The target is the small subunit of molybdopterin converting factor, a sulfur carrier in molybdenum cofactor biosynthesis. The site considered here is largely helical, bordered by strand and loop residues, and mixes a hydrophobic patch with charged side chains. The binder was a nanobody that engaged it mainly through CDR3. All structures and binding outcomes below were computed predictions, not measurements.

Target sequence: MPARTLPGMGTVTFVDETTTGGRTAGPRLPVTEERLTLRELIRRRVEHETAHASHEEAFARAVEAFGRNGFLVLVGDRQVEELDETVTVDPETEVVFLRLVPLVGG

Starting nanobody: EVQLVESGGGVVQPGGSLRLSCAASGFTFSNPAMYWYRQAAGIERELIATIESDGSTIVVDSVKGRFTISRDNSENTMYLQMNSLRAEDTGLYYCARSILFGILILYWGQGTLVTVSS

Predicted structure:
Amino acid sequence: MPARTLPGMGTVTFVDETTTGGRTAGPRLPVTEERLTLRELIRRRVEHETAHASHEEAFARAVEAFGRNGFLVLVGDRQVEELDETVTVDPETEVVFLRLVPLVGG
Amino acid sequence: EVQLVESGGGVVQPGGSLRLSCAASGFTFSNPAMYWYRQAAGIERELIATIESDGSTIVVDSVKGRFTISRDNSENTMYLQMNSLRAEDTGLYYCARSILFGILILYWGQGTLVTVSS
Repeated sequence: MPARTLPGMGTVTFVDETTTGGRTAGPRLPVTEERLTLRELIRRRVEHETAHASHEEAFARAVEAFGRNGFLVLVGDRQVEELDETVTVDPETEVVFLRLVPLVGG
Repeated sequence: EVQLVESGGGVVQPGGSLRLSCAASGFTFSNPAMYWYRQAAGIERELIATIESDGSTIVVDSVKGRFTISRDNSENTMYLQMNSLRAEDTGLYYCARSILFGILILYWGQGTLVTVSS
């Protein structure tokens, strides 16, 4: 099957937002696939941000937080509501993580 | 592997200053958002200062003008400069690191004690 991912980039750009309107550039990660599940996108971002020993724990907690609506993910102005939903990724697409819950200690 | 170690706590008179340090080790990537929390006896930890990955900083209103958070990436160390200390600043001070733009706090230090007494 021919690959439809544009070769110039093979990256995905994350954007981070808060409900108060803050918008910050997030990481830019290599992604060669044209389509990925949201679960895999979260996994790759978590792995980018953590030490290897923390990957499993951090990923599990990120999935839990998503399930509790601790953050939302938007792609192309649409919310991706399911972890196993496939997201089409190209270099111009921004993956927005929207933080809904204030950071809480402990 | 990943460790955050606070230091610099101690006993100081009201109006005095302290500089806390948080040394980070075991990280495999450039620095994420980091935080200072404090906990007075019998109270839940409260956030007091944030430094974002881009270096921007926020402190809570109760310490604004008195506390400054900063970071030295070459030393992998975050600091909290505390001036004009008051009795209500007494507590155990923790540094913390989050992932996912502050959605999850993943790493905590052991705390360093600050006592402000006359």

Residues are numbered sequentially along each chain, not by an antibody scheme. Each round made one edit to the current lead, which at first was the starting nanobody.

## Round 1: I103Q

The I103Q variant was predicted to bind less avidly than the current lead and was set aside. In CDR3, I103 had rested against target F71 and R99, whereas the glutamine variant could not be placed reliably. A polar amide probably suited this partly aromatic surface poorly.

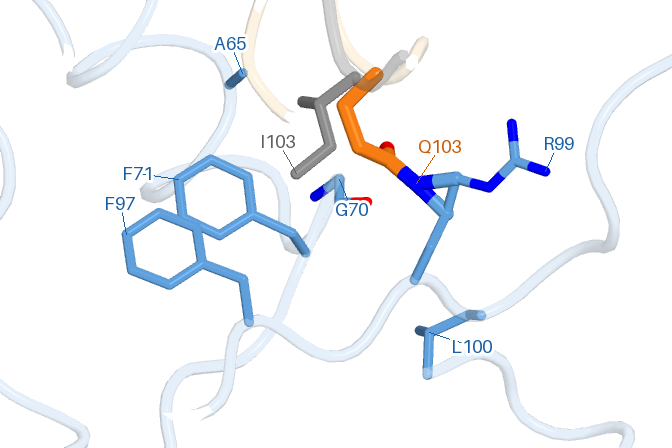
I103Q near target F71, F97 and R99, with the old side chain in gray, the new one in orange and target residues in blue. Each close-up shows one of several predicted models, with close polar atoms joined by dashes; the text follows the consensus of the predictions, so the two can differ.

## Round 2: R97H

R97H left predicted binding about unchanged. The CDR3 arginine had hydrogen-bonded to the backbone of target E49, while histidine only grazed target H52. The nanobody shifted and brought its F29 against that same H52, perhaps compensating for the lost bond. The current lead kept arginine.

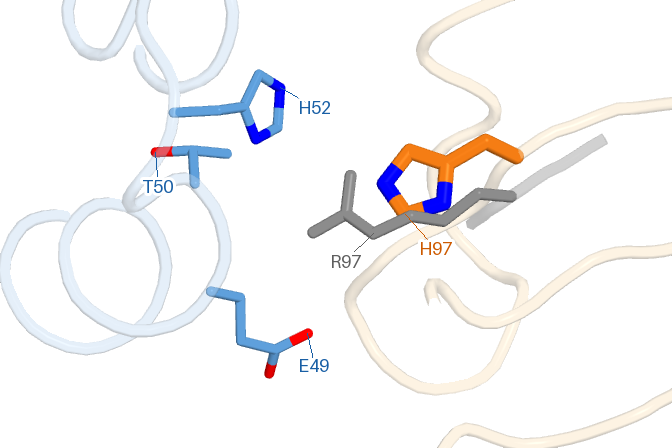
R97H beside target E49, T50 and H52.

## Round 3: L100W

The modelled interaction suffered with L100W, so leucine stayed. This CDR3 residue had nestled among target R45, V46 and A62 while its backbone hydrogen-bonded to target E49. Tryptophan gave no dependable binding geometry, suggesting that its ring was too large for the space.

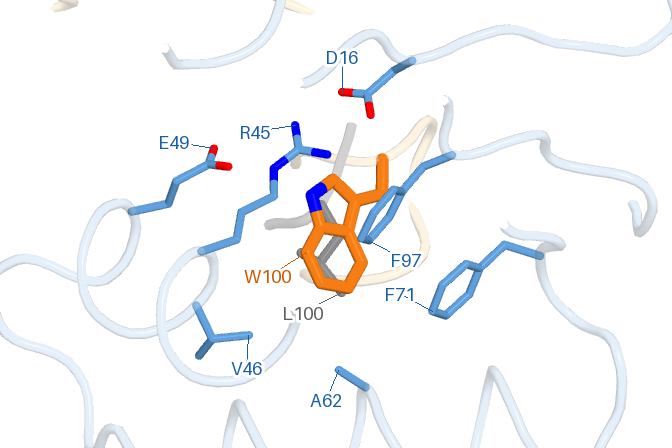
L100W among target R45, V46, E49, A62 and F97.

## Round 4: I105V

I105V neither raised nor lowered the expected affinity appreciably. Valine preserved this CDR3 position's backbone hydrogen bond to target R61 but lost contact with target L103, and binder L106 left target A58. Those two contacts apparently mattered little here. The edit was not carried forward.

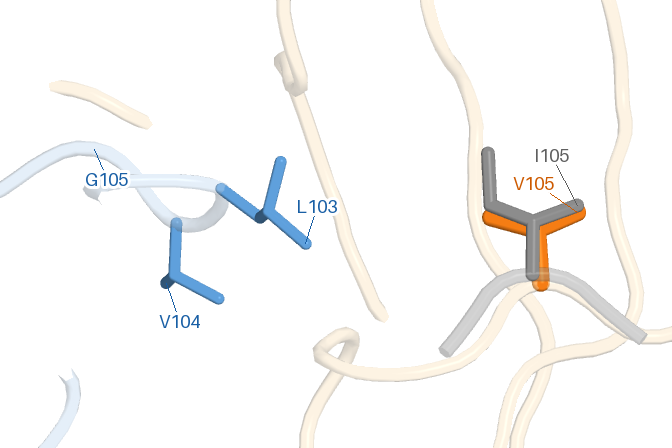
I105V near target L103, V104 and G105.

## Round 5: F101K

Predicted binding worsened with F101K, and the edit was dropped. In CDR3, F101 had lain against target D16, E17 and T18, with a backbone hydrogen bond to target R99. Despite the acidic neighbours, the lysine variant found no convincing placement, possibly because target R45 and R99 repelled its charge.

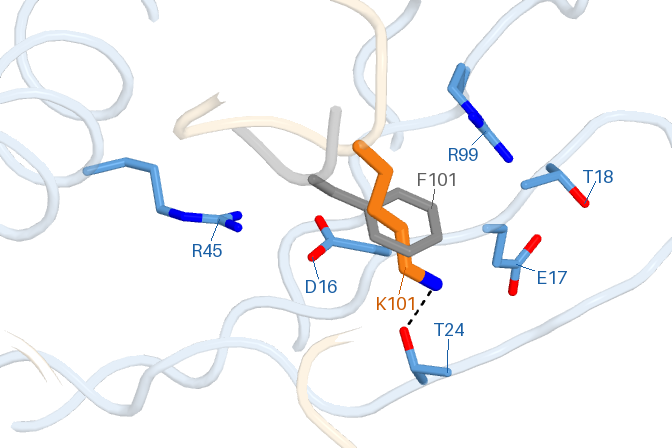
F101K with target D16, E17, T18, R45 and R99.

## Round 6: L106F

With L106F, computed binding came out stronger, and the variant became the current lead. Leucine at this CDR3 position had touched only target A58, whereas phenylalanine also reached target S54, E57 and R61. The broad ring probably covered more of the helix face, where even charged side chains offer nonpolar stems.

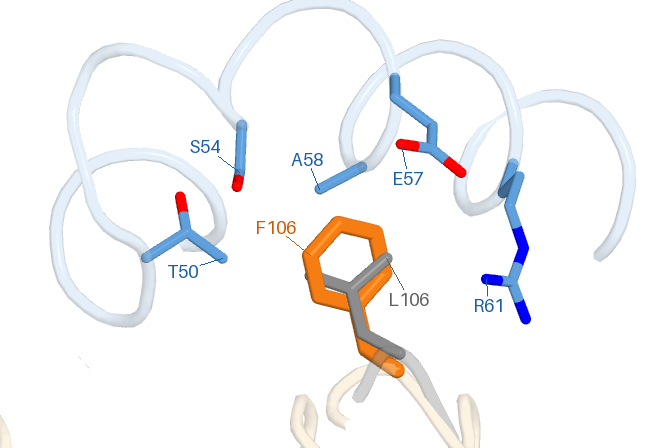
L106F beside target S54, E57, A58 and R61.

## Round 7: F101R

The F101R variant was predicted to bind far less avidly than the current lead and was discarded. Phenylalanine's contacts with target D16, E17, T18 and R99 gave way to an uncertain binding mode. Together with lysine, arginine suggested that a long, positive side chain was unwelcome here.

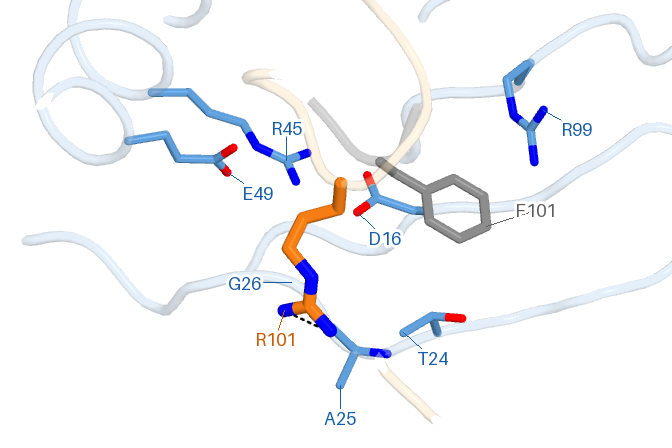
F101R near target D16, T24, R45, E49 and R99.

## Round 8: L104G

L104G brought a large decrease in predicted binding and was not kept. The CDR3 leucine had leaned on target R61 and A62, and without it no reliable complex emerged. Glycine removed the side chain that made these contacts and may also have loosened the loop.

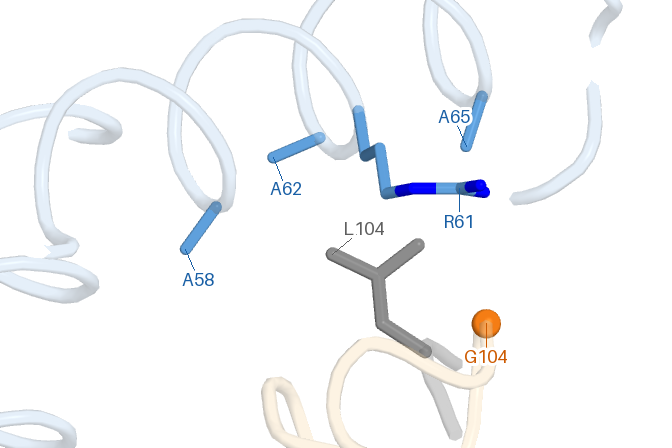
L104G facing target A58, R61, A62 and A65.

## Round 9: P32Y

The modelled interaction benefited from P32Y, which joined L106F in the current lead. The CDR1 proline had made no consistent target contact, but tyrosine settled against target E49. Elsewhere, binder R97 regained its hydrogen bond to the E49 backbone, binder L100 reached target F97, and binder Y107 hydrogen-bonded to target S54. Binder F29 and I103 lost contact with target E49 and F97, respectively. The gain may have reflected both the new ring and this readjustment.

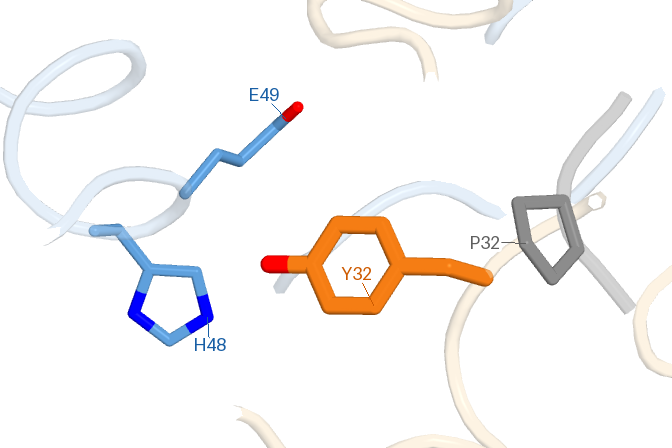
P32Y beside target H48 and E49.

## Round 10: R97Y

R97Y lowered the expected affinity sharply, so arginine remained. Its hydrogen bond to the backbone of target E49 had no clear replacement, since the tyrosine variant could not be positioned with confidence. Histidine had been tolerated, so tyrosine's larger ring was a likelier cause than loss of charge alone.

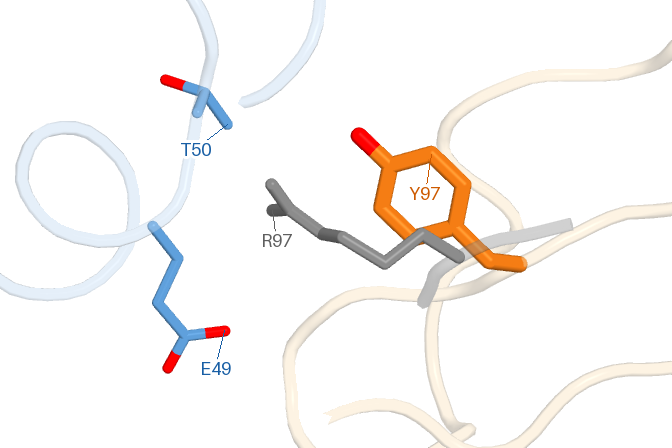
R97Y near target E49 and T50.

## Round 11: F106L

Predicted binding worsened greatly with the reversion F106L. Phenylalanine had spanned target S54, E57, A58 and R61, while leucine reached only target T50 and A58. Binder L100 also lost target F97. This supported the value of a broad ring on the helix, and F106 was retained.

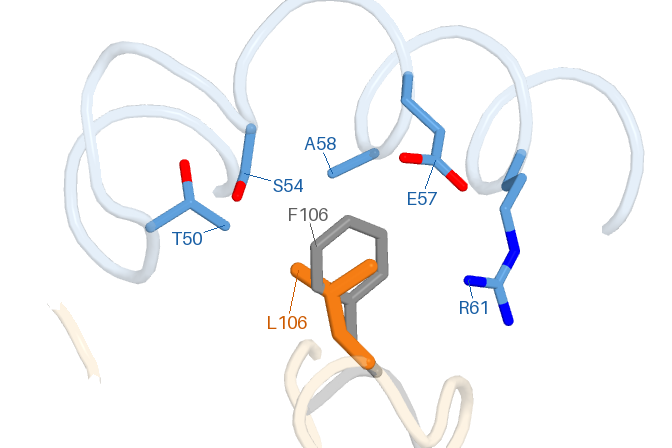
F106L with target T50, S54, E57, A58 and R61.

## Round 12: I99F

With I99F, computed binding came out much weaker, and the current lead stood. The CDR3 isoleucine had fitted against target E49 and T50, but phenylalanine yielded no trustworthy arrangement. There was probably too little room for an aromatic ring.

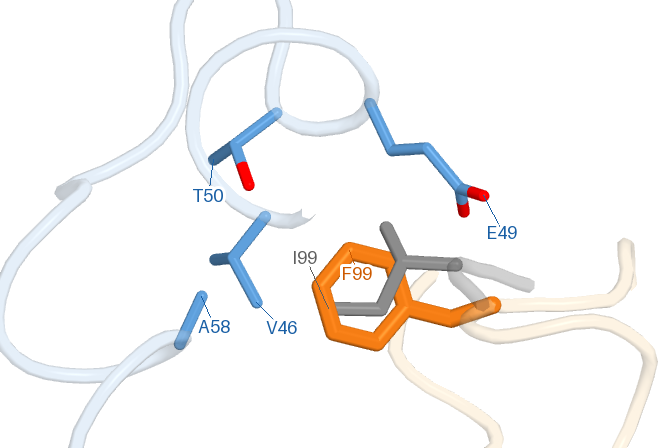
I99F among target V46, E49, T50 and A58.

## Round 13: F101G

The F101G variant was predicted to bind far more avidly and became the current lead. Phenylalanine had contacted target D16, E17, T18, T24 and R99, with a backbone hydrogen bond to R99. Glycine merely brushed target D16, R45 and R99. Binder I103 regained target F97, while binder L100 lost target V46.

The contacts alone did not explain so large a gain. Glycine may have relieved crowding or allowed a more favorable turn in CDR3, neither of which lysine or arginine would readily do.

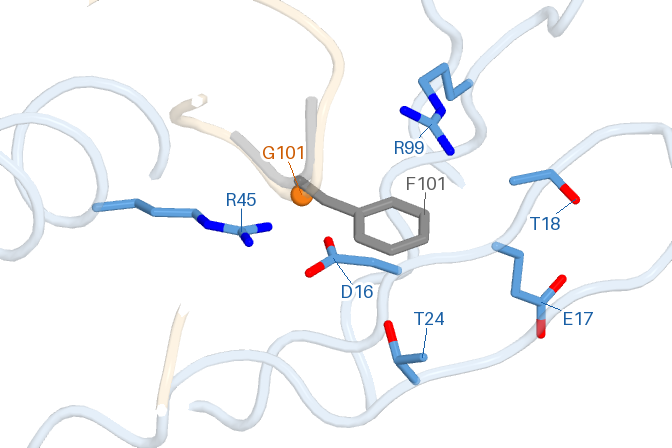
F101G near target D16, E17, T18, T24, R45 and R99.

## Round 14: I105E

I105E produced a large decrease in predicted binding and was rejected. The backbone hydrogen bond to target R61 disappeared, and glutamate scarcely reached that residue despite its opposite charge. Since valine had kept the bond, a branched, nonpolar side chain may have helped hold the backbone in position.

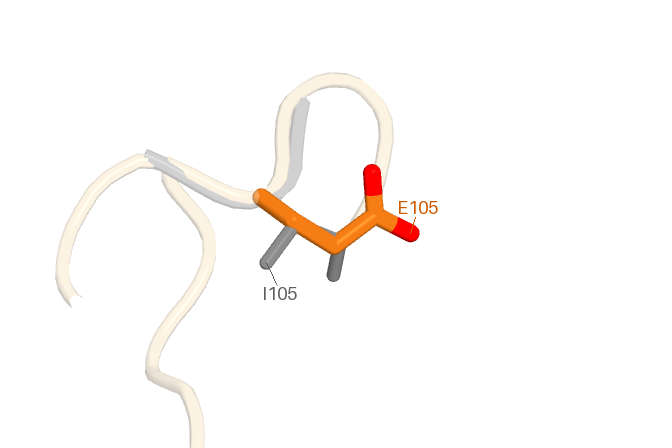
I105E, with no target residue close enough to be drawn.

## Round 15: I103V

The modelled interaction was essentially unaffected by I103V, and the current lead kept isoleucine. Valine maintained contact with target F71 but gave up target F97 and R99. Alongside the glutamine result, this suggested that nonpolar character mattered more here than reach.

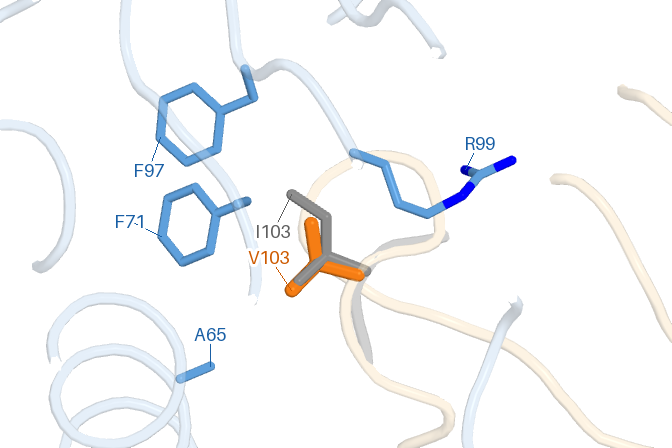
I103V beside target A65, F71, F97 and R99.

## Round 16: R97Y

R97Y, now combined with G101, again lowered the expected affinity greatly and was dropped. Tyrosine hydrogen-bonded to target H52 in place of arginine's bond to the target E49 backbone. Binder Y32 took up a bond to that backbone, and binder F27 met target H52. Binder L100 exchanged target A62 for V46, and binder F106 lost target S54 and E57. The new contacts apparently could not repay the disturbed packing along the helix.

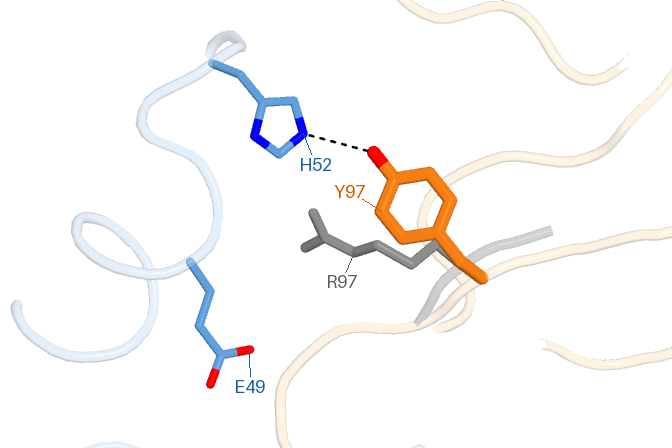
R97Y with target E49 and H52.

## Round 17: Y32N

Predicted binding worsened greatly with Y32N, so tyrosine stayed. Its ring had rested on target E49, which the shorter asparagine hardly reached. Binder F106 also lost target T50, and binder Y107 lost its hydrogen bond to the backbone of target A51. The CDR1 ring may therefore have helped to seat CDR3.

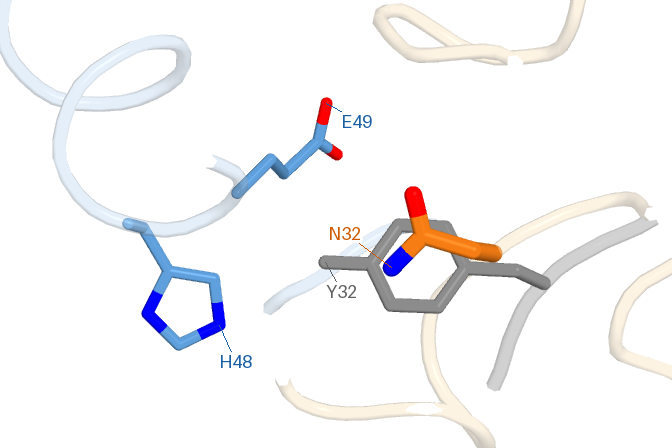
Y32N beside target H48 and E49.

## What the predictions favored

The best design overall carried P32Y, F101G and L106F. It had a confidently modelled interface and was predicted to bind far better than the starting nanobody.

Final nanobody: EVQLVESGGGVVQPGGSLRLSCAASGFTFSNYAMYWYRQAAGIERELIATIESDGSTIVVDSVKGRFTISRDNSENTMYLQMNSLRAEDTGLYYCARSILGGILIFYWGQGTLVTVSS

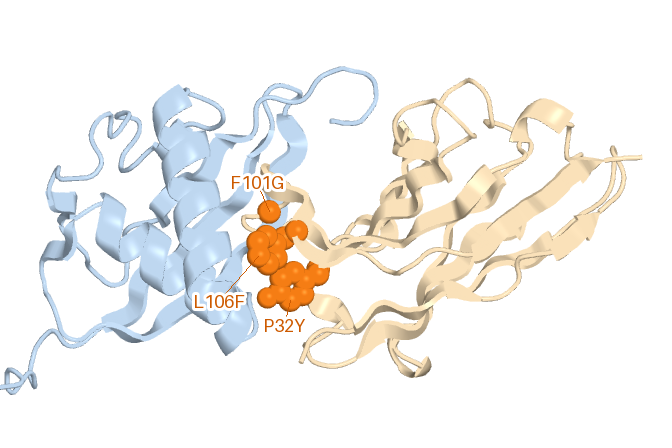
The final complex, with the target in pale blue, the binder in pale orange and the changes P32Y, F101G and L106F as orange spheres.

The predictions favored a largely hydrophobic CDR3, with side chains sized to each position. Binder I99 lay against target E49 and T50, binder L100 against target R45, A62 and F97, and binder L104 against target R61 and A62. Isoleucine or valine served at binder position 103, beside target F71, and at 105, whose backbone bonded to target R61. Aromatic rings were preferred at binder position 106, across the helix, and at 32, on target E49. Binder R97 and the backbone of binder L100 hydrogen-bonded to that same glutamate, while the unedited binder Y107 bonded to target A51 and S54. At binder position 101, glycine was favored even though phenylalanine touched more of the target.

The binder substitutions that the predictions disfavored were tyrosine at 97, bulky rings at 99 and 100, long positive side chains at 101, a polar residue at 103, an acidic one at 105, and smaller side chains at 32, 104 and 106.